User: The target is a KANL3/Tex30 alpha/beta hydrolase-like domain-containing protein from Gammaproteobacteria.

Target sequence: MAAQQRQSLSGPAGNLEAVVEQGSETPSFVAIICHPHPLFGGTMDNKVVTSLSRLARDQGAVVVRFNFRGVGESQGAYSDGIGETEDLLAIHSWLTHAWPDLPLWLAGFSFGSFVAARGAEILKANGMPARELLLVAPPVHHYPFDEIEQTGCPVTVVQGEDDEVVPAEQVFRWVDATPLAPDLIRFPDCGHFFHGKLVELKQAAASHLPA

Starting minibinder: TIEELERQIEEAAEELQRVGDELEEARARGESPERIEELKQEIRRLYGEILELYRQLHRARLAAQ

Backbone model:
């Protein structure tokens, strides 16, 4: 079936703990899923992260989830999104060297969505845009999403309307104003962590994977 | 100090965990909208406090190198 391999990958602040899963002998895309803030319980094993990882694997991706610097066995220390973006870019470099010429699905949950969005803009600027970007519960009130102006790919935002961490109305306002022009998927009766909604989350995300 | 900031973050994170658990219980019991909103506001206050402490910690670590 799907192969899962724990790996230690080289990052700019030291080794990064990662899990690589491959859902097909002939993968059709690659995926990287960014975890939420470690102080709020965020690791690569967060249920939103693992749910999105299983979706990508089952749809034929080579998918990587990894712990940012200073999380779990990953070396280095928390860097407020800047160093974490460098970690993402190192993972991307390794992944595209190992599986060249496959389109990238880039996703993140909460804090991880900010890192993913920053990474997508940098990848676009480097001539390697992601094919699709997914932002789950983006904390637009805590991080400067307004500074991210170009990703070169379709952007999808998934937001719970009853989010206790991120005020949903502020996400909706950002979505309306941003030049990224995201597709917005609103989840009624859904909090920040998608409790009881993970199946629906995967179903919503499935329509936005690289073709 | 770096050690003091780390301790303050740990204490706030423990409190956030307790309030998060209380919100989940309150939702499960169908407690009043006013109670649910109180818990949400406390969660947001703690998140903001923790993020500010982390930003202070980040700056302190840069200054120490």
């Amino acid at each position: 079936m799907a192969a899962q391999q724990r790996q230690s990958l080289s990052g700019p602040a030291g080794n990064l703990e990662a899990v690589v899963e491959q859902g097909s002998e002939t993968p059709s895309f690659v995926a990287i899923i960014c975890h939420p803030h470690p102080l709020f319980g965020g690791t690569m094993d967060n249920k939103v992260v693992t749910s999105l990882s299983r979706l990508a694997r089952d749809q034929g991706a080579v998918v990587v989830r990894f712990n940012f610097r200073g999380v779990g066995e990953s070396q280095g220390a928390y860097s407020d999104g800047i160093g974490e973006t460098e970690d993402l870019l190192a993972i991307h470099s390794w992944l595209t060297h190992a599986w060249p010429d496959l389109p990238l699905w880039l996703a993140g949950f909460s804090f991880g969505s900010f890192v993913a969005a920053r990474g997508a803009e940098i990848l676009k600027a480097n001539g390697m845009p992601a094919r699709e970007l997914l932002l789950v519960a983006p904390p637009v009130h805590h991080y400067p999403f307004d500074e991210i102006e170009q990703t070169g790919c379709p952007v999808t935002v998934v937001q719970g309307e009853d989010d206790e961490v991120v005020p949903a109305e502020q996400v909706f306002r950002w979505v309306d104003a941003t030049p990224l022009a995201p597709d917005l998927i609103r989840f009624p009766d859904c909090g920040h962590f998608f409790h009881g909604k993970l199946v629906e989350l995967k179903q919503a995300a499935a329509s936005h994977l690289p073709a | 100090t770096i050690e003091e900031l780390e301790r303050q973050i740990e204490e706030a994170a423990e409190e956030l965990q307790r309030v998060g658990d209380e919100l989940e219980e309150a939702r499960a019991r169908g407690e009043s909208p006013e109670r649910i909103e109180e818990l949400k506001q406390e969660i947001r206050r703690l998140y903001g406090e923790i993020l500010e402490l982390y930003r202070q910690l980040h700056r302190a670590r840069l200054a120490a190198q």

Advisor: All structures and binding outcomes here are computational predictions, and none has been measured.

User: Binder Arg55 forms a salt bridge with target Asp80 and hydrogen-bonds to the backbone of target His142. Is mutating arginine 55 to phenylalanine favourable or unfavourable for binding?

Advisor: Strongly unfavourable in the prediction, which finds no reliable binding arrangement. Phenylalanine can supply neither the charge nor the hydrogen bond, which probably explains the loss.

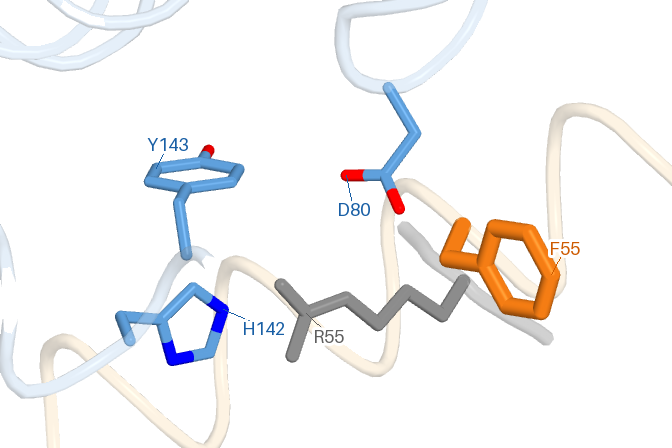
Arginine 55 (grey) to phenylalanine (orange), with target Asp80, His142 and Tyr143 in blue. Here and below, any dashes link polar atoms that lie close in one sampled model; the discussion ignores those that don't recur across predictions.

User: Binder Leu51 rests against target His142 and Tyr143. Does leucine 51 to phenylalanine give better affinity than the parent, meaning the best design so far?

Advisor: No, predicted affinity is poorer. The ring meets target His37, Phe40 and His142 but leaves Tyr143, while binder Arg44 loses its hydrogen bond to target Glu164. The extra bulk may shift the helix.

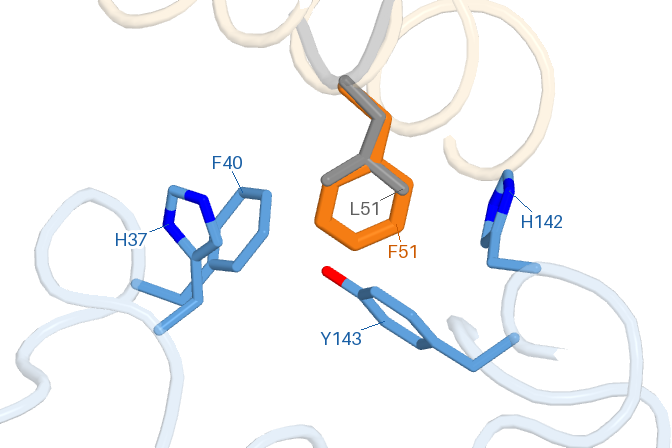
Leucine 51 to phenylalanine, with target His37, Phe40, His142 and Tyr143.

User: Binder Tyr47 lies against target Phe40 and Val165. Does tyrosine 47 to glutamate weaken or strengthen binding?

Advisor: It greatly weakens predicted binding, and no convincing complex emerges. These nonpolar neighbours probably suit an aromatic ring much better than a carboxylate, which is costly to bury.

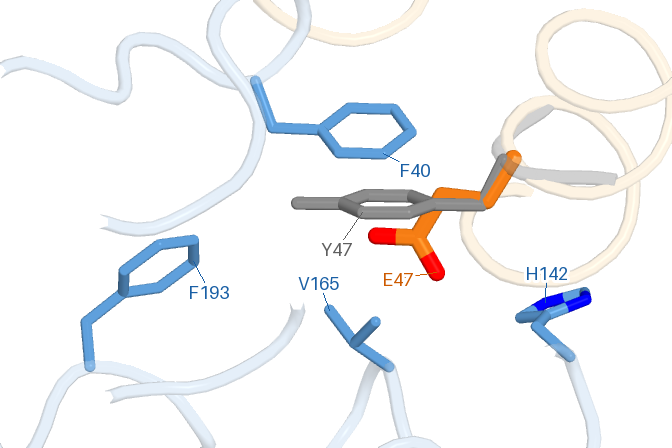
Tyrosine 47 to glutamate, overlaid on the parent's pose, with target Phe40, His142, Val165 and Phe193.

User: Binder Ile43 touches target Glu164. Is isoleucine 43 to asparagine favourable?

Advisor: It is predicted to be unfavourable. Asparagine gains a hydrogen bond to the Glu164 backbone, but binder Arg44 loses its own, and binder Arg27 loses its salt bridge to that residue. The exchange seems to cost more than it returns.

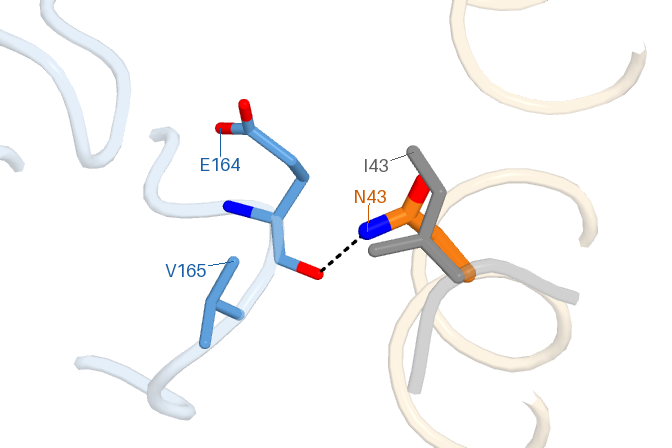
Isoleucine 43 to asparagine, with target Glu164 and Val165.

User: Binder Ala13, on the first helix, only grazes target Leu39. Does alanine 13 to lysine improve on the parent's affinity?

Advisor: Yes, computed affinity is better, and this variant becomes the parent. Lysine hydrogen-bonds to the Leu39 backbone, so its longer reach may help. Contacts also shift elsewhere: binder Leu51 gains target His37, while binder Ile9, Tyr54 and His58 lose target Leu39, His37 and Ser79, respectively.

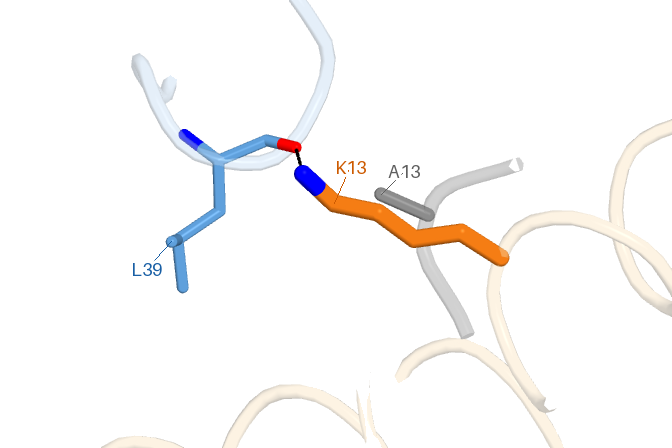
Alanine 13 to lysine, with target Leu39.

User: In this parent, binder Ile50 on the second helix contacts target Phe40. Does isoleucine 50 to lysine weaken or strengthen binding?

Advisor: It strengthens modelled binding and is carried forward. Binder Lys50 and Leu16 now lie against target Leu39, although binder Lys13 loses its hydrogen bond there. Binder Glu24 settles against target His195 but also nears the like-charged Glu164. Lysine's hydrocarbon stem may cover Leu39 while its charge stays in water, though these mixed changes leave the cause uncertain.

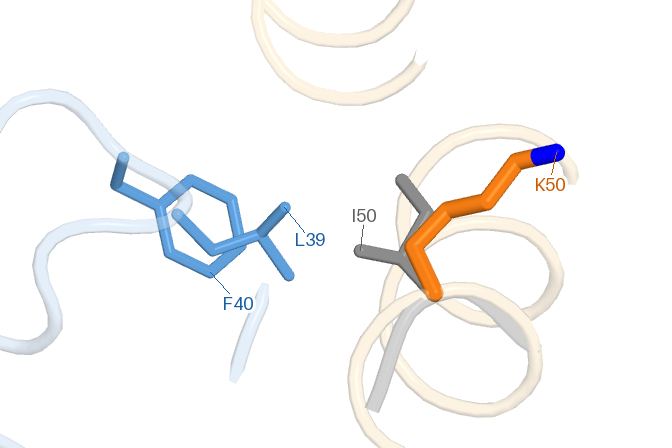
Isoleucine 50 to lysine, with target Leu39 and Phe40.

User: Binder Glu22 has no lasting contact with the target. Is glutamate 22 to methionine favourable or unfavourable?

Advisor: Neither; the prediction looks neutral, so the parent stays. Methionine does not engage the target either, which probably explains the indifference.

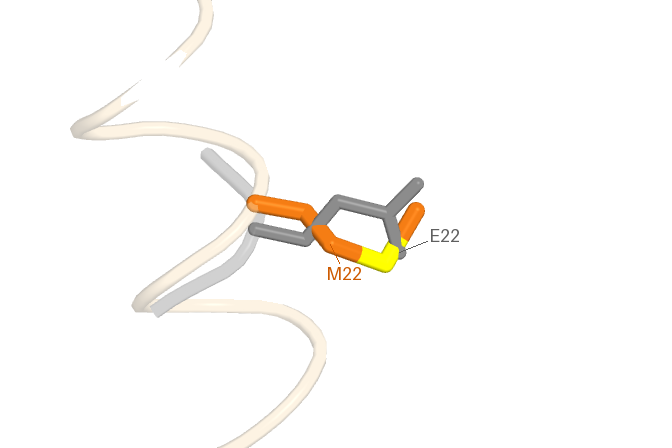
Glutamate 22 to methionine, with no target residue near enough to draw.

User: Binder Arg44 hydrogen-bonds to the backbones of target Asp163 and Glu164 and leans on Val165 and Pro167. Does arginine 44 to isoleucine give better affinity?

Advisor: No, expected affinity is poorer. The binder docks differently, with Ile44 against target Glu86 and Leu89. Isoleucine's side chain cannot donate hydrogen bonds, so an anchor for the original arrangement is probably gone.

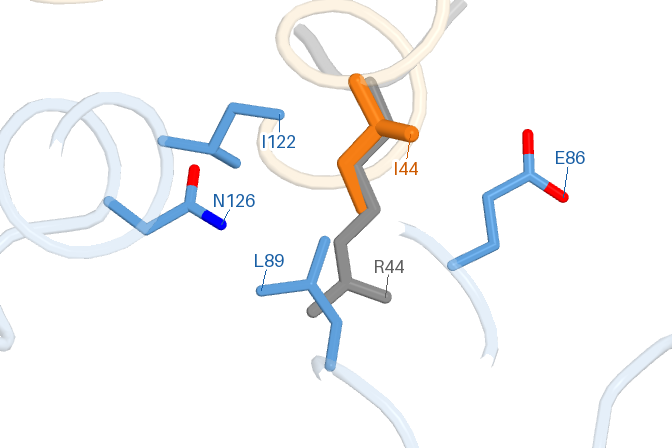
Arginine 44 to isoleucine, with the parent overlaid on the new pose beside target Glu86, Leu89, Ile122 and Asn126.

User: Binder Leu51 now sits among target His37, His142 and Tyr143. Does leucine 51 to serine weaken or strengthen binding?

Advisor: It weakens predicted binding sharply, leaving the binder's placement uncertain. Small, polar serine probably cannot fill the space between those rings.

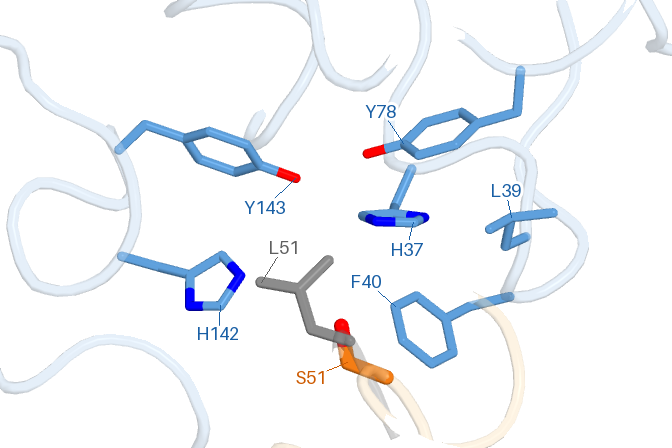
Leucine 51 to serine, with target residues including His37, His142 and Tyr143.

User: Against those same rings, is leucine 51 to valine favourable?

Advisor: It is computed to be very unfavourable. Valine only brushes target Leu39 and Tyr143, and binder Glu24 no longer rests on target His195. With phenylalanine and serine also faring worse, this site appears to need leucine's length and shape as well as its hydrophobicity.

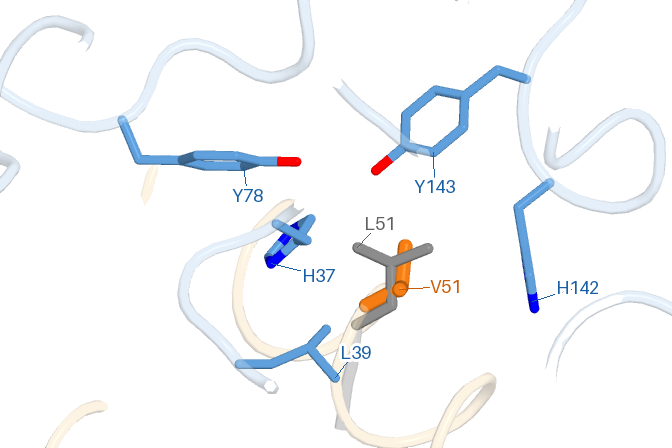
Leucine 51 to valine, with target His37, Leu39, Tyr78, His142 and Tyr143.

User: Binder Arg44 holds the target backbone at Asp163 and Glu164. Does arginine 44 to lysine improve affinity?

Advisor: No, predicted affinity is far poorer, with no dependable docking. Positive charge alone seems insufficient. Arginine's broad guanidinium group can bridge neighbouring backbone carbonyls in a way that lysine's amine probably cannot match.

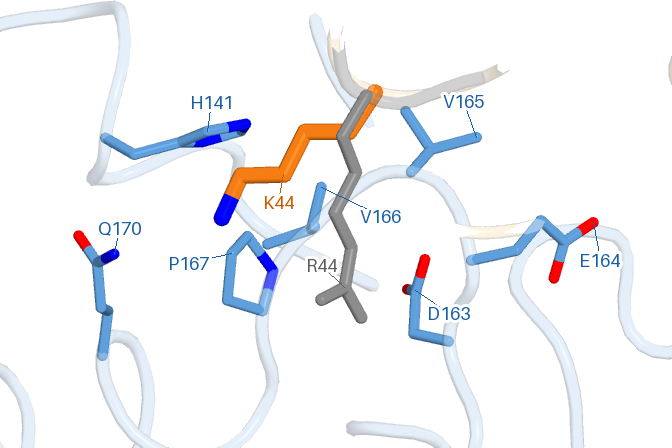
Arginine 44 to lysine, overlaid on the parent's pose, with target residues including Asp163, Glu164, Val165 and Pro167.

User: Binder Arg55 still links target Asp80 and the His142 backbone. Does arginine 55 to histidine weaken or strengthen binding?

Advisor: It greatly weakens modelled binding. Histidine hydrogen-bonds to Asp80, but the salt bridge and backbone bond disappear, and binder Tyr47 loses target His141. Shorter and mostly uncharged, histidine seems unable to tie the two loops together.

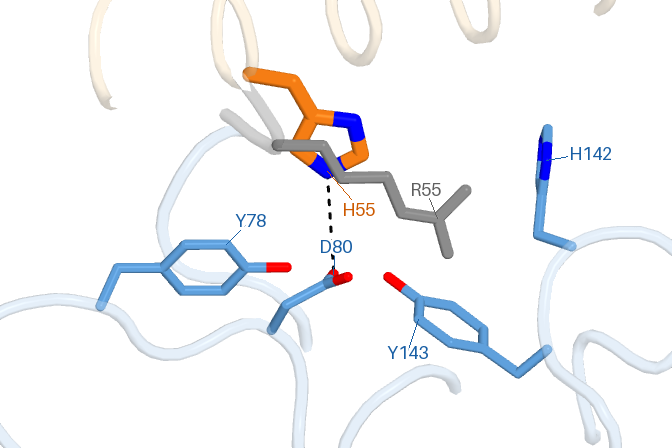
Arginine 55 to histidine, with target Tyr78, Asp80, His142 and Tyr143.

User: Is arginine 44 to glutamate favourable, where the binder meets the target loop from Asp163 to Pro167?

Advisor: Highly unfavourable, by prediction. Glutamate merely skims target Glu164 and Pro167, and binder Tyr47 loses target His141. A carboxylate cannot donate the backbone hydrogen bonds and is probably repelled by this acidic loop.

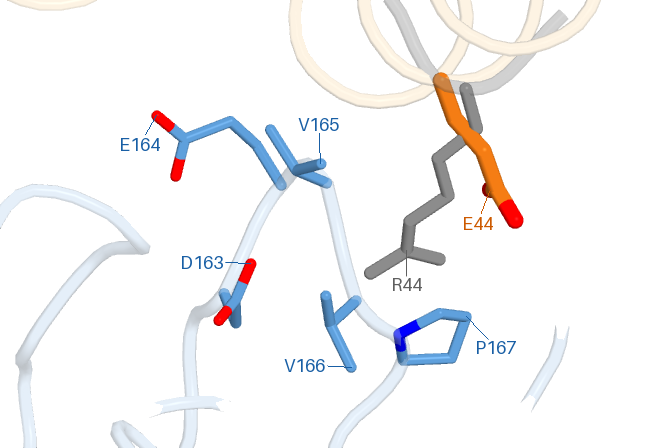
Arginine 44 to glutamate, with target Asp163 through Pro167.

User: Binder Tyr47 now touches target Leu39, Phe40, His141, His142 and Val165. Does tyrosine 47 to tryptophan give better affinity than the parent has?

Advisor: No, computed affinity is much poorer. Tryptophan keeps Phe40, His142 and Val165 but loses Leu39 and His141. Although aromatic, its larger ring system probably fits this space badly.

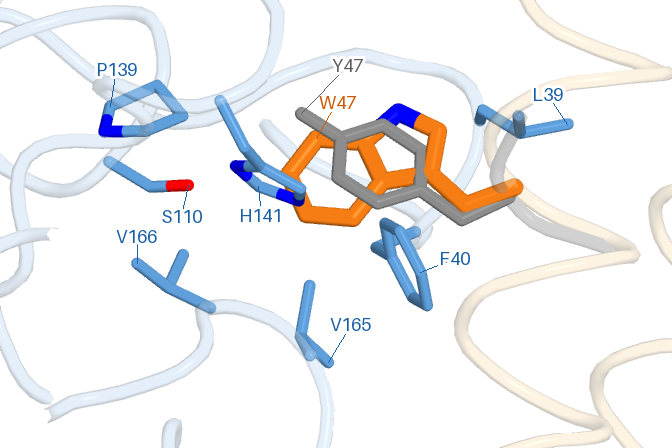
Tyrosine 47 to tryptophan, with target residues including Leu39, Phe40, His141 and Val165.

User: Binder Lys13 rests on target Leu39. Does lysine 13 to valine weaken or strengthen binding?

Advisor: Neither; predicted binding holds steady, and the parent keeps lysine. Valine also contacts Leu39, suggesting that in this parent a modest nonpolar contact serves as well as a long, charged side chain.

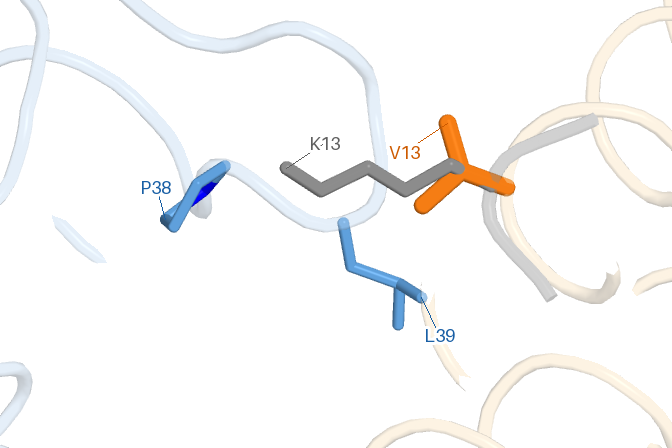
Lysine 13 to valine, with target Pro38 and Leu39.

User: Binder Tyr47 spans the target loops bearing Phe40, His142 and Val165. Is tyrosine 47 to methionine favourable?

Advisor: The prediction is strongly unfavourable. Methionine retains only target Phe40 and Val165, while binder Leu16 and Glu24 lose their packing against target Phe40 and His195, respectively. A slim, flexible chain apparently cannot replace tyrosine's flat ring.

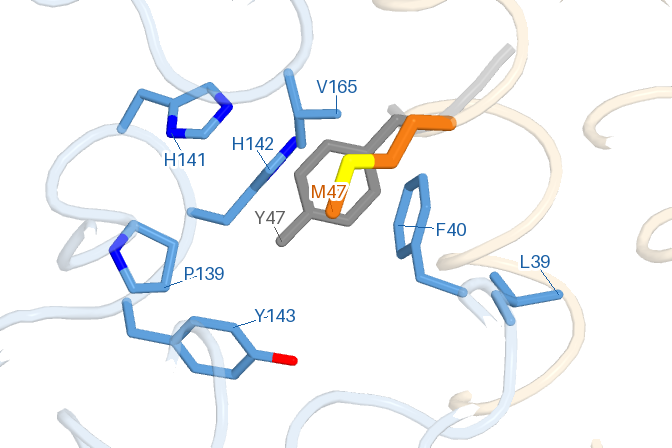
Tyrosine 47 to methionine, with target residues including Leu39, Phe40, His141, His142 and Val165.

User: Binder Ala12 scarcely reaches target Leu39. Does alanine 12 to glycine improve affinity?

Advisor: Yes, predicted affinity is better, and this variant becomes the parent. Glycine makes no consistent target contact and usually destabilises helices, so neither the contacts nor general chemistry readily explain the gain.

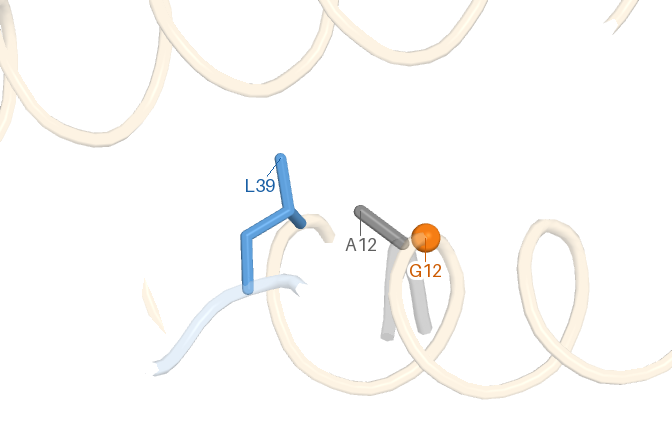
Alanine 12 to glycine, with target Leu39.

User: Which design is best overall?

Advisor: The variant combining alanine 13 to lysine, isoleucine 50 to lysine and alanine 12 to glycine. It is predicted to bind far better than the starting design, with a confidently modelled interface.

Final sequence: TIEELERQIEEGKEELQRVGDELEEARARGESPERIEELKQEIRRLYGEKLELYRQLHRARLAAQ

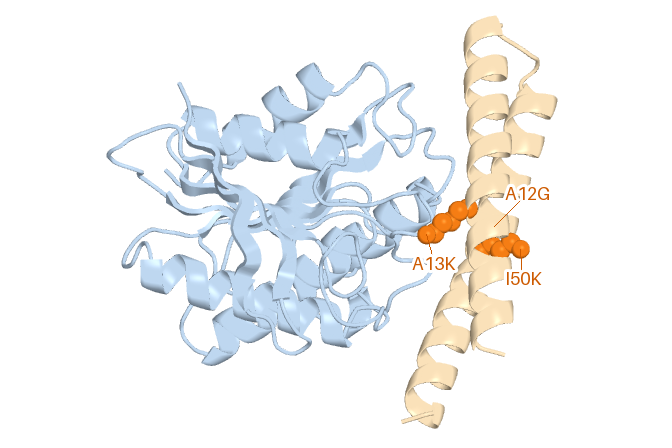
The whole final complex, with the target pale blue, the binder pale orange and side chains that differ from the start as orange spheres.

User: What does this target want from a binder?

Advisor: The predictions favour a binder whose second helix presents Arg44, Tyr47, Leu51 and Arg55 to the target's loops. Arginine suits both ends of that row, reaching the backbone of target Asp163 and Glu164 from position 44, and target Asp80 and the His142 backbone from position 55. Between them, shape appears decisive: tyrosine at 47 against target Phe40, His142 and Val165, and leucine at 51 among target His37, His142 and Tyr143.

Around this core, the best model keeps binder Arg27 and Lys40 paired with target Asp162, and nonpolar binder Ile43 against target Glu164. There is more freedom near target Leu39, where the predictions favour lysine at binder position 50, lysine or valine at 13 and, for unclear reasons, glycine at 12.

They disfavour acidic residues at binder positions 44 and 47, asparagine at 43, and smaller or bulkier side chains at 47 and 51. Even conservative mutations in the core, such as arginine to lysine or leucine to valine, carry a large predicted cost.